Design review of a minibinder against a mussel fibrinogen C-terminal domain

The surface covered by the binder was a set of largely hydrophobic strands, bordered by loops and a short helix, on the fibrinogen C-terminal domain-containing protein of Mytilus galloprovincialis. The 66-residue starting design laid three helices against this surface and paired its single strand with the target's strands through backbone hydrogen bonds.

Target sequence: MPYADSIGNLQPRDCSDLPPCTKSGVFTIYPDESNTLTVYCDMCTNGGGWTVIQRRIDDSVDFYKYWNDYKSGFGNVSGNHWLGNDNLHILTRARNYVIRFELKDFADNTAYAEYQSFHVANEASNYKVTFSTYTGTAGSMNNLWDMHLKSRILVN

Starting binder sequence: MTPLEQAYDVIKNPEKYPEEIPIKELIKLFKKAYTIEELMAIVLYINVKYPDEVEQTIYLKKDKKQ

Predicted complex (target, then binder):
């Protein structure tokens, strides 16, 4: 059974409902009574049970997309993809989530950030995000993005 | 303008932004980002400017604090 065991969860709400011995791969999840999603579950990294919402591993999928594509999602869940802002809203209204961002370059330099109580609003609210607590290596970041972009990209 | 809107502007109008931010500096920005919008803007920039040099993954896991 690809997403249920003999006694266990026949309709996992997300990847954290899959049995611990489950191999990473593509699964159908049921965030609520009305919605199904096909997602990649990472069952090995940091204790497993991670529902992947964005993955970039090579350049085979173009991420130069517009609002409607980011709304609906694009790419292939088995590889490079964005799950979709509507689907993030569906997931995060149903359960409380930790969101984790990971970057890894060719030289194995890594960075991560985690936010607790991650939620994504609906389209009418422009998919605004909220969180209550974060952990990770991030510091104060008020206008950091703007400052670095202007000093490195916009000057000249 | 929000950080996400700014990331879209970089992508739509690359001639306005002729210099690329080095990956080392993006990692520092990512480690210093405070809001999810700032993190998403950095993620989007990397996905467009360095599609074959950086792996990126974003995950959700159920919060055990129910």
């Amino acid at each position: 059974m690809p997403y249920a065991d003999s006694i266990g969860n026949l309709q996992p709400r997300d990847c954290s409902d899959l049995p611990p011995c489950t191999k990473s791969g593509v699964f159908t999840i049921y965030p609520d009574e009305s919605n199904t999603l096909t997602v990649y579950c990472d069952m090995c990294t940091n204790g497993g049970g991670w529902t992947v919402i964005q993955r970039r591993i090579d350049d085979s999928v173009d991420f130069y997309k517009y609002w409607n594509d980011y709304k609906s999602g694009f790419g292939n869940v088995s590889g490079n993809h964005w799950l979709g802002n509507d689907n993030l809203h569906i997931l995060t209204r149903a359960r409380n989530y930790v969101i984790r961002f990971e970057l890894k370059d060719f030289a194995d330099n890594t960075a991560y950030a985690e936010y607790q109580s991650f939620h994504v609003a609906n389209e009418a609210s422009n998919y605004k995000v909220t969180f209550s607590t974060y952990t990770g290596t991030a510091g104060s970041m008020n206008n950091l993005w703007d400052m670095h972009l202007k000093s490195r990209i916009l000057v000249n | 303008m929000t950080p996400l809107e700014q990331a879209y502007d970089v992508i739509k109008n690359p001639e306005k932004y002729p210099e690329e931010i080095p990956i080392k500096e993006l990692i520092k920005l990512f480690k210093k980002a405070y809001t999810i919008e700032e993190l998403m803007a950095i993620v989007l920039y990397i996905n467009v400017k360095y599609p074959d040099e950086v792996e990126q993954t974003i995950y959700l896991k159920k919060d055990k604090k129910q």

A script chose the swaps and made each mutant from the running best, initially the starting design. All structures were modeled, and the effects on binding are estimates that have not been tested experimentally.

The first mutant combined K12D and A41L. Binder Lys12, in the first helix, had grazed target Tyr64, and Ala41, in the third, had rested on target Trp145. The mutant was predicted to be as effective a binder as the running best. Asp12 hydrogen-bonded to target Tyr64, and Leu41 reached target Leu149 as well as Trp145. Binder Leu29 lost target Leu144, which may have offset these gains. Neither swap was kept.

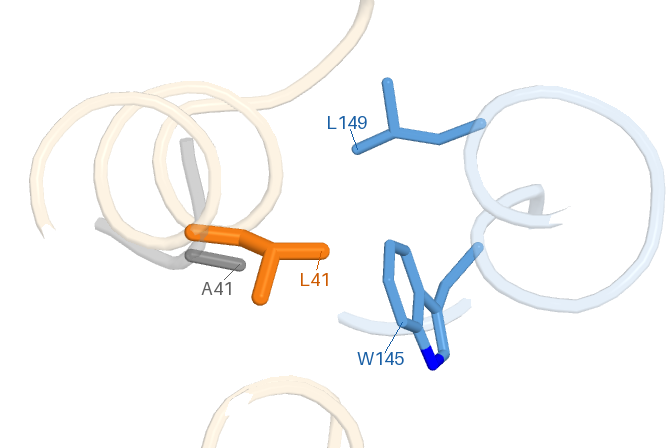
The A41L swap, with the old side chain in gray, the new one in orange, and target Trp145 and Leu149 in blue. Here and below, any dashes link polar atoms that lie close in one sampled model; the description keeps to bonds found in a majority of the models.

Next, K31Q was examined. Binder Lys31, in the second helix, had lain against target Ala111 and Thr137 and shared a backbone hydrogen bond with Ala138. Predicted binding was unaffected, and the swap was dropped. Gln31 retained only target Ala111, suggesting that the other contacts contributed little in this pose.

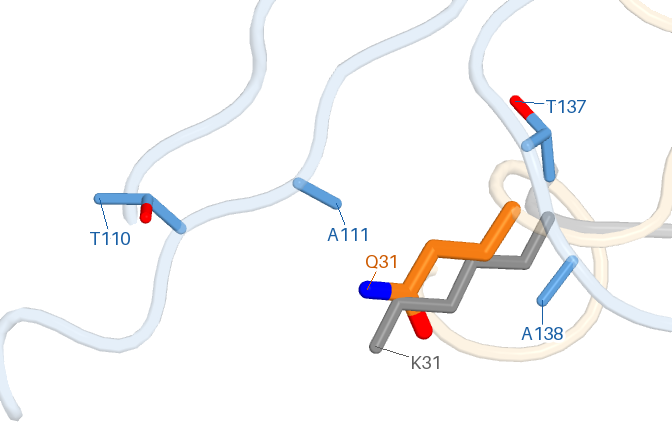
K31Q beside target Thr110, Ala111, Thr137 and Ala138.

L29E came together with A33P. Binder Leu29, in the second helix, had touched target Leu144 and His148, while the loop residue Ala33 had skimmed target Tyr115, Ala138 and Met141. Computed affinity was neither raised nor lowered, and neither swap was kept. The pose shifted, leaving Glu29 without a steady partner and Pro33 just touching target Lys128 through Thr130. New contacts between binder Tyr8 and the target's Tyr64 loop may have balanced losses at binder Phe30.

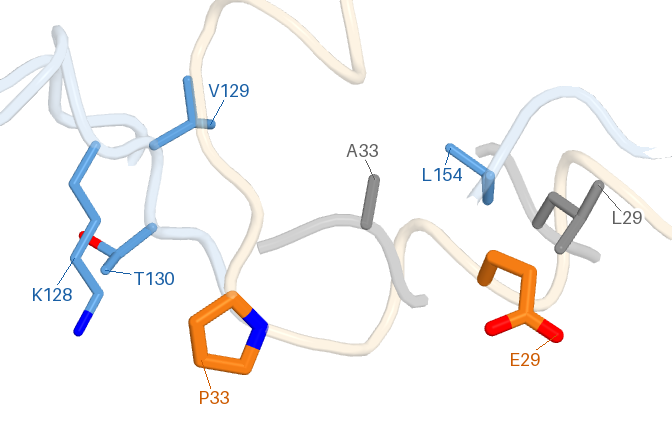
A33P and L29E, with the old binder laid onto the new pose, and target Lys128, Val129, Thr130 and Leu154.

K32E and Y34L both fell in the loop after the second helix. Binder Lys32 had brushed target Ala138 through Met141, and Tyr34 had met target Tyr134 and Met141, with a backbone hydrogen bond to Tyr115. The modeled mutant behaved as an equivalent of the running best and was set aside. Glu32 settled on target Met141, while Leu34 made only glancing contacts, so the aromatic ring seemed dispensable in this combination.

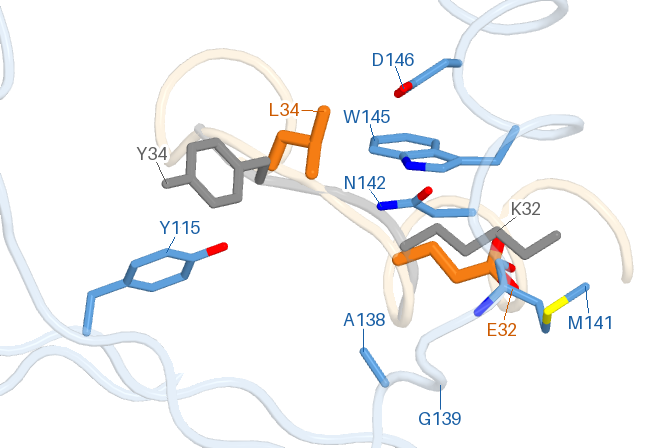
Y34L and K32E among target residues including Tyr115, Met141, Asn142 and Asp146.

Another mutant paired Y8I with K32Q. Binder Tyr8, in the first helix, had only grazed target Lys65 and Tyr70, as Lys32 had the target's Ala138 loop. The mutant was expected to bind about as well as the running best, which stayed in place. Ile8 had no lasting contact and Gln32 remained peripheral, so there was probably little to gain or lose.

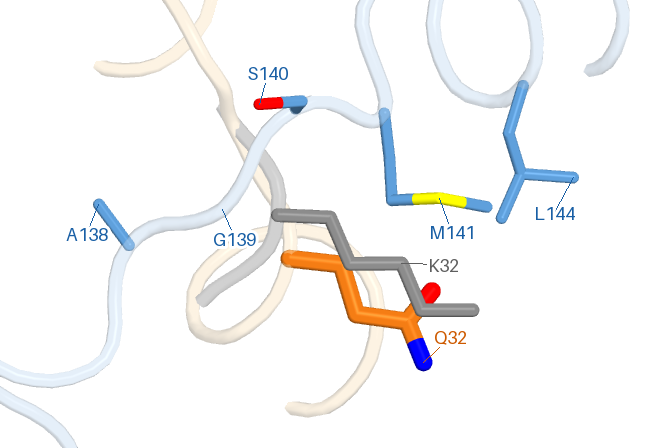
K32Q near target Ala138 through Met141 and Leu144.

Q56E altered the binder's strand, where Gln56 had paired with the backbone of target Arg56 and leaned on Leu103. It was predicted to perform on par with the running best and was not kept. Glu56 preserved those contacts and added hydrogen bonds to target Gln54 and the Arg56 backbone. The cost of partly burying a charge may have canceled their benefit.

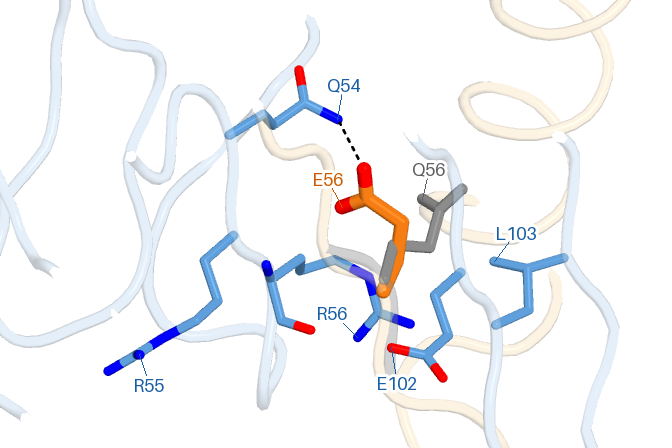
Q56E with target Gln54, Arg55, Arg56, Glu102 and Leu103.

P18R and A33F changed two binder loops. Pro18 had made no steady contact, and Ala33 had sat at the fringe of target Tyr115, Ala138 and Met141. The mutant was an equally effective binder by prediction, so neither swap went forward. Arg18 found no partner, whereas Phe33 lay against target Phe131 and Tyr134. Binder Phe30, Lys31 and Ala41 lost contacts, perhaps the price of accommodating the ring.

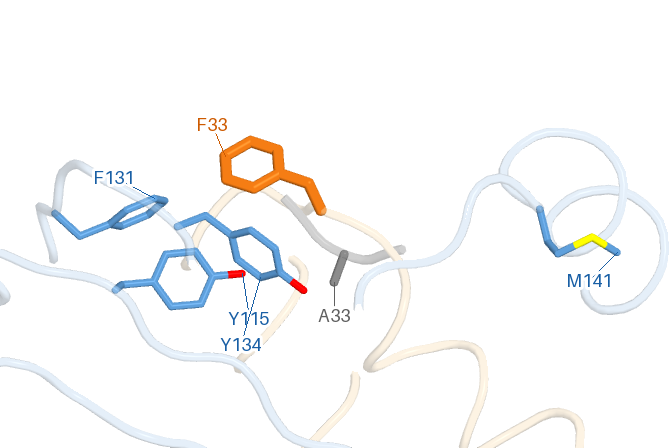
A33F with target Tyr115, Phe131, Tyr134 and Met141.

Y17L and K65R, also in loops, were examined together. Binder Tyr17 had rested on target Ile153, and Lys65 had brushed target Asn96 and Gln116. Modeled binding was unaffected, and both were dropped. Arg65 hydrogen-bonded to target Gln116 while Leu17 lost hold of the target, plausibly an even trade.

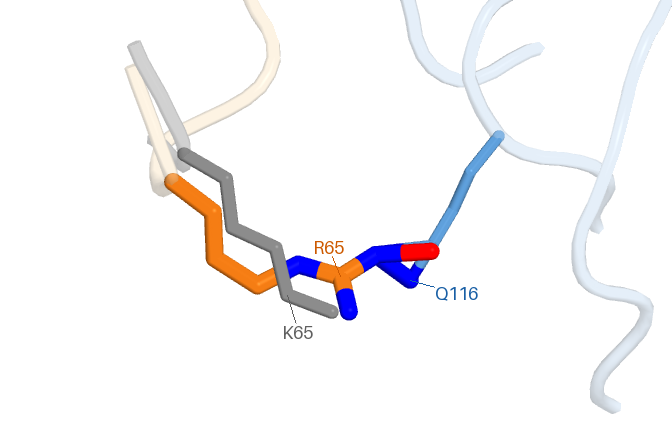
K65R beside target Gln116.

E38I was combined with Q56L. Binder Glu38, in the third helix, had touched target Met141, and Gln56 had met target Leu103 and the Arg56 backbone. Predicted affinity was raised greatly, and this mutant became the running best. Ile38 had no steady contact. Leu56 kept the old partners, packed against target Gln54 and hydrogen-bonded to it through its own backbone. The pose shifted, bringing binder Tyr8 onto target Tyr64 and Lys65. Leucine may have suited the nonpolar neighborhood of target Leu103 better than glutamine or glutamate did, but removing the charge at binder position 38 could also have helped, and neither swap was tried alone.

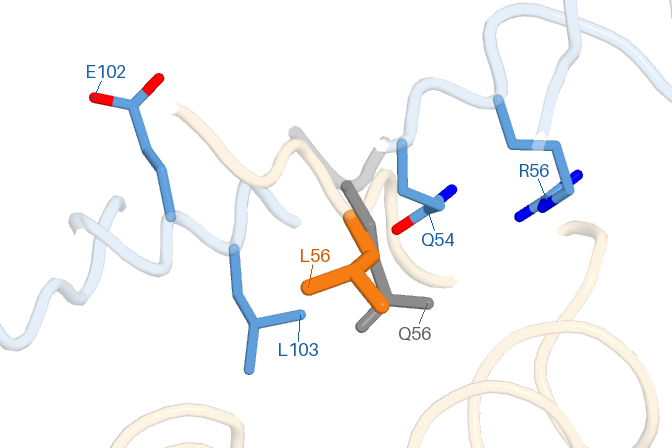
Q56L with target Gln54, Arg56, Glu102 and Leu103.

I58Y lay farther along the strand. Binder Ile58 had nestled among target Ile53, Gln54, Ile99 and Phe101, pairing with the backbone of the first two. The modeled mutant behaved as a severely compromised binder and was discarded. Tyr58 kept the pairing, hydrogen-bonded to target Gln54 and reached Trp82, but lost Ile99 as the pose moved. The long, polar-tipped ring probably fitted poorly in a space suited to isoleucine.

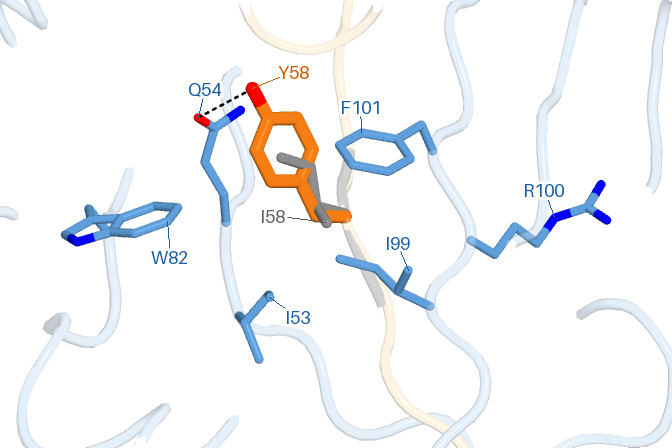
I58Y among target residues including Ile53, Gln54, Trp82, Ile99 and Phe101.

V54A trimmed the loop residue just before the strand, where binder Val54 had touched target Asp105. The mutant was expected to bind about as well as the running best and was not retained. In a shifted pose, Ala54 met target Leu103 and Asp105, and its backbone hydrogen-bonded to Arg56. Valine's extra bulk appeared unnecessary.

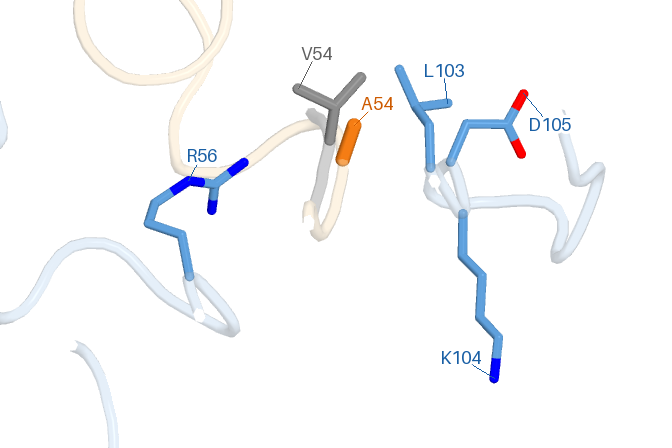
V54A with target Arg56, Leu103, Lys104 and Asp105.

T35S and P51K flanked the third helix. Binder Thr35 had skimmed target Tyr127 and Val129, and the Pro51 backbone had hydrogen-bonded to target Arg56. The mutant was predicted to perform better than the running best and replaced it. Ser35 lightly touched target Asn126 through Val129, and Lys51 kept the backbone bond. Elsewhere, binder Met40 gained target Tyr66, and binder Lys62 bonded to target Ser16. The small local changes did not explain the gain or show which swap mattered.

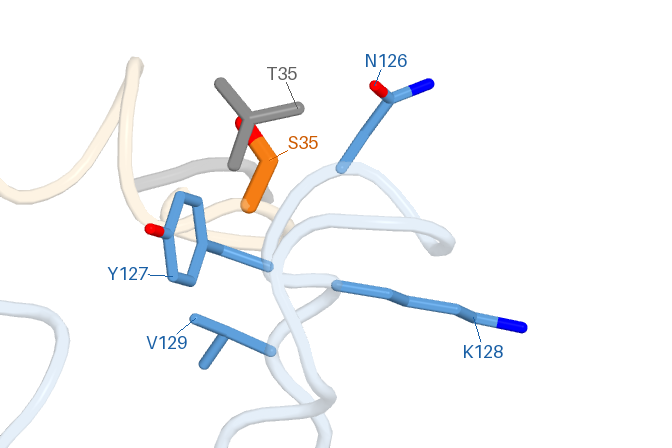
T35S beside target Asn126, Tyr127, Lys128 and Val129.

P18L was paired with L60V. Binder Pro18 had grazed target Arg152. Leu60, in the strand, had paired with the backbone of target Thr51 and sat among Ile53, Leu91, Tyr97, Ile99 and Phe118. The mutant was predicted to be a far weaker binder and was dropped. Leu18 lay on target Arg152, Val60 no longer reached target Leu91, and a shift in pose took binder Tyr8 off the target's Tyr64 loop. Valine may have underfilled the pocket, although the loss of proline could also have moved the helices.

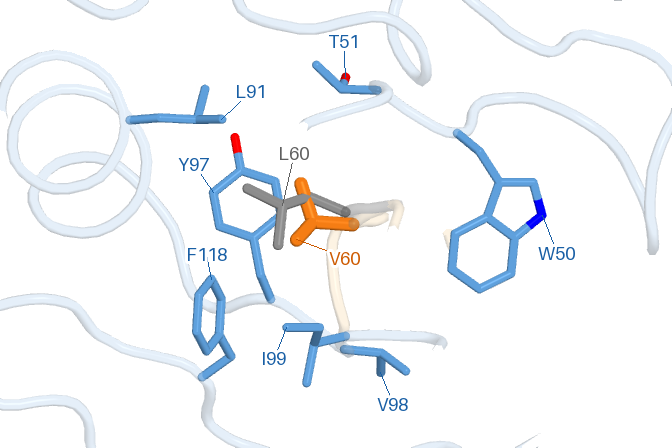
L60V among target residues including Thr51, Leu91, Tyr97, Ile99 and Phe118.

Y45W and K61S were examined next. Binder Tyr45, in the third helix, had no steady contact by this stage. Lys61, in the strand, had hydrogen-bonded to the backbones of target Asn46, Gly48 and Val98 and lain along Gly49 and Trp50. Computed binding was diminished, and neither swap was kept. Trp45 reached target Ser151 and Ile153, while Ser61 held only target Trp50 and Val98. Serine was probably too short to reach the target's loop, though the tryptophan may have shared the blame.

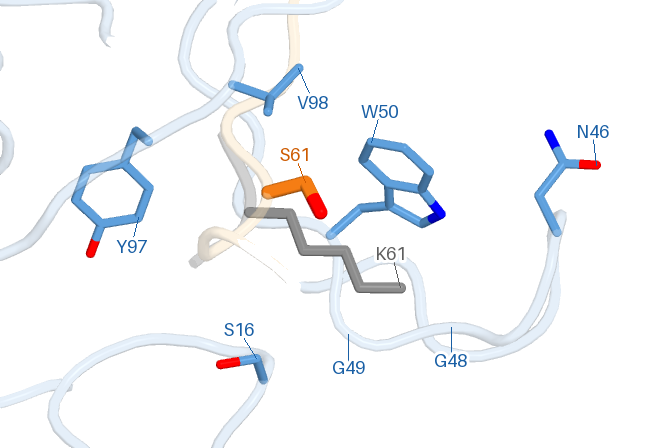
K61S with target residues including Asn46, Gly48, Gly49, Trp50 and Val98.

E19Y came with I46M. Binder Glu19, in a loop, had hydrogen-bonded to target His148 and, through its backbone, to Arg152. Binder Ile46, in the third helix, had brushed target Leu103. Predicted affinity was lowered, and the running best stood. Tyr19 had no lasting partner, Met46 made only faint contact, and binder Ile23 moved off target Asn109 through Ala111. Losing the glutamate's polar contacts was a plausible cause, but that swap was not isolated.

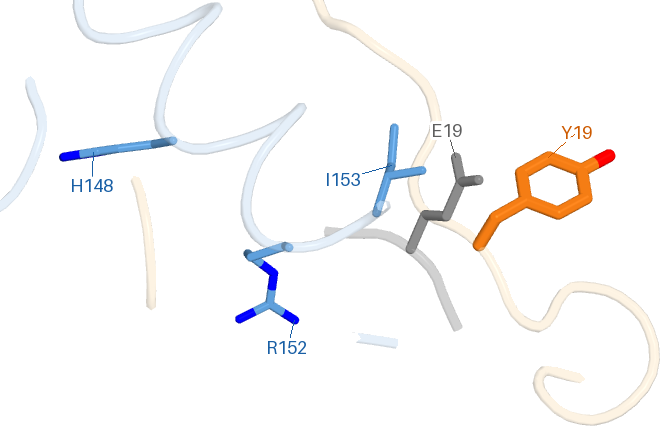
E19Y with target His148, Arg152 and Ile153.

A33L returned to binder Ala33, which now lay loosely by target Val129 and Phe131. The modeled mutant behaved as an improved binder and became the running best. Leu33 rested against target Phe101 and Tyr115, while binder Ile23 moved to target His148 and Leu149, and binder Leu26 gained target Trp145. Leucine likely filled a nonpolar gap beyond alanine's reach. Proline and phenylalanine had brought no predicted gain here, but each came with a second swap and on the starting design, so the comparison was not direct.

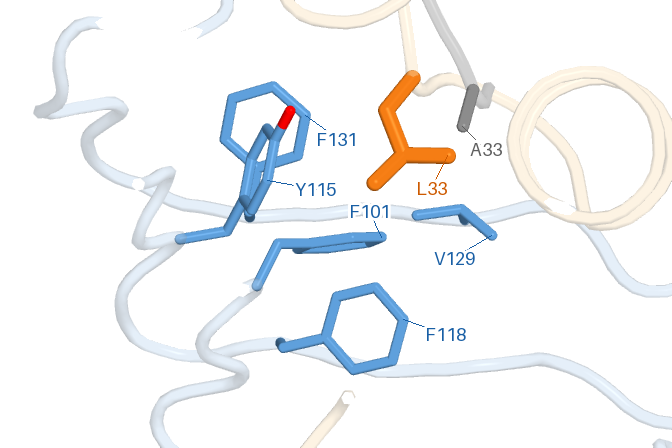
A33L with target Phe101, Tyr115, Phe118, Val129 and Phe131.

That mutant was the best design overall, carrying A33L, T35S, E38I, P51K and Q56L. It was predicted to bind far better than the start, and its interface was modeled with confidence.

Final binder sequence: MTPLEQAYDVIKNPEKYPEEIPIKELIKLFKKLYSIEILMAIVLYINVKYKDEVELTIYLKKDKKQ

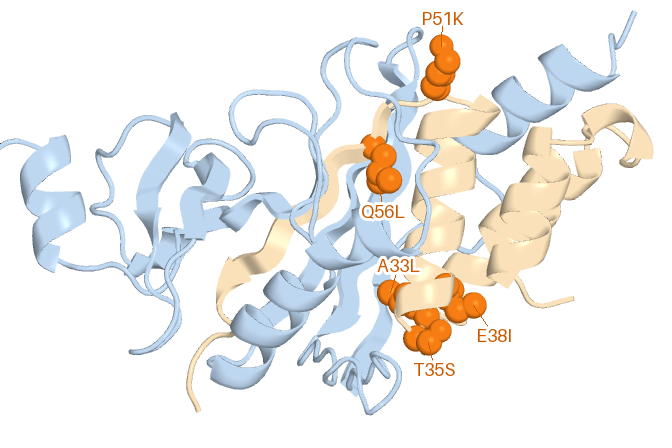
The whole final complex, with the target in pale blue, the binder in pale orange and the side chains that differ from the start as orange spheres.

The predictions favored a binder strand that paired with the target's backbone and presented aliphatic side chains of suitable size: Leu56 against target Phe101 and Leu103, Ile58 against target Ile53 and Ile99, and Leu60 reaching target Leu91. Beside them, the long binder Lys61 bonded to the target's Asn46 loop. Leucine at binder position 33, against target Phe101 and Tyr115, gave the only gain traceable to a single swap, since the others came in pairs. Binder Tyr8, Phe30, Ile36, Leu39, Met40 and Val43 covered further aromatic residues of the target, although most of these positions were never varied.

The predictions argued most directly against tyrosine at binder position 58. On the less certain evidence of paired swaps, they also disfavored shortening binder Leu60 or Lys61 and replacing Glu19 with tyrosine. Added contacts at the rim often changed nothing, and the favored designs kept the strand snugly fitted while placing leucine against the nonpolar surface next to it.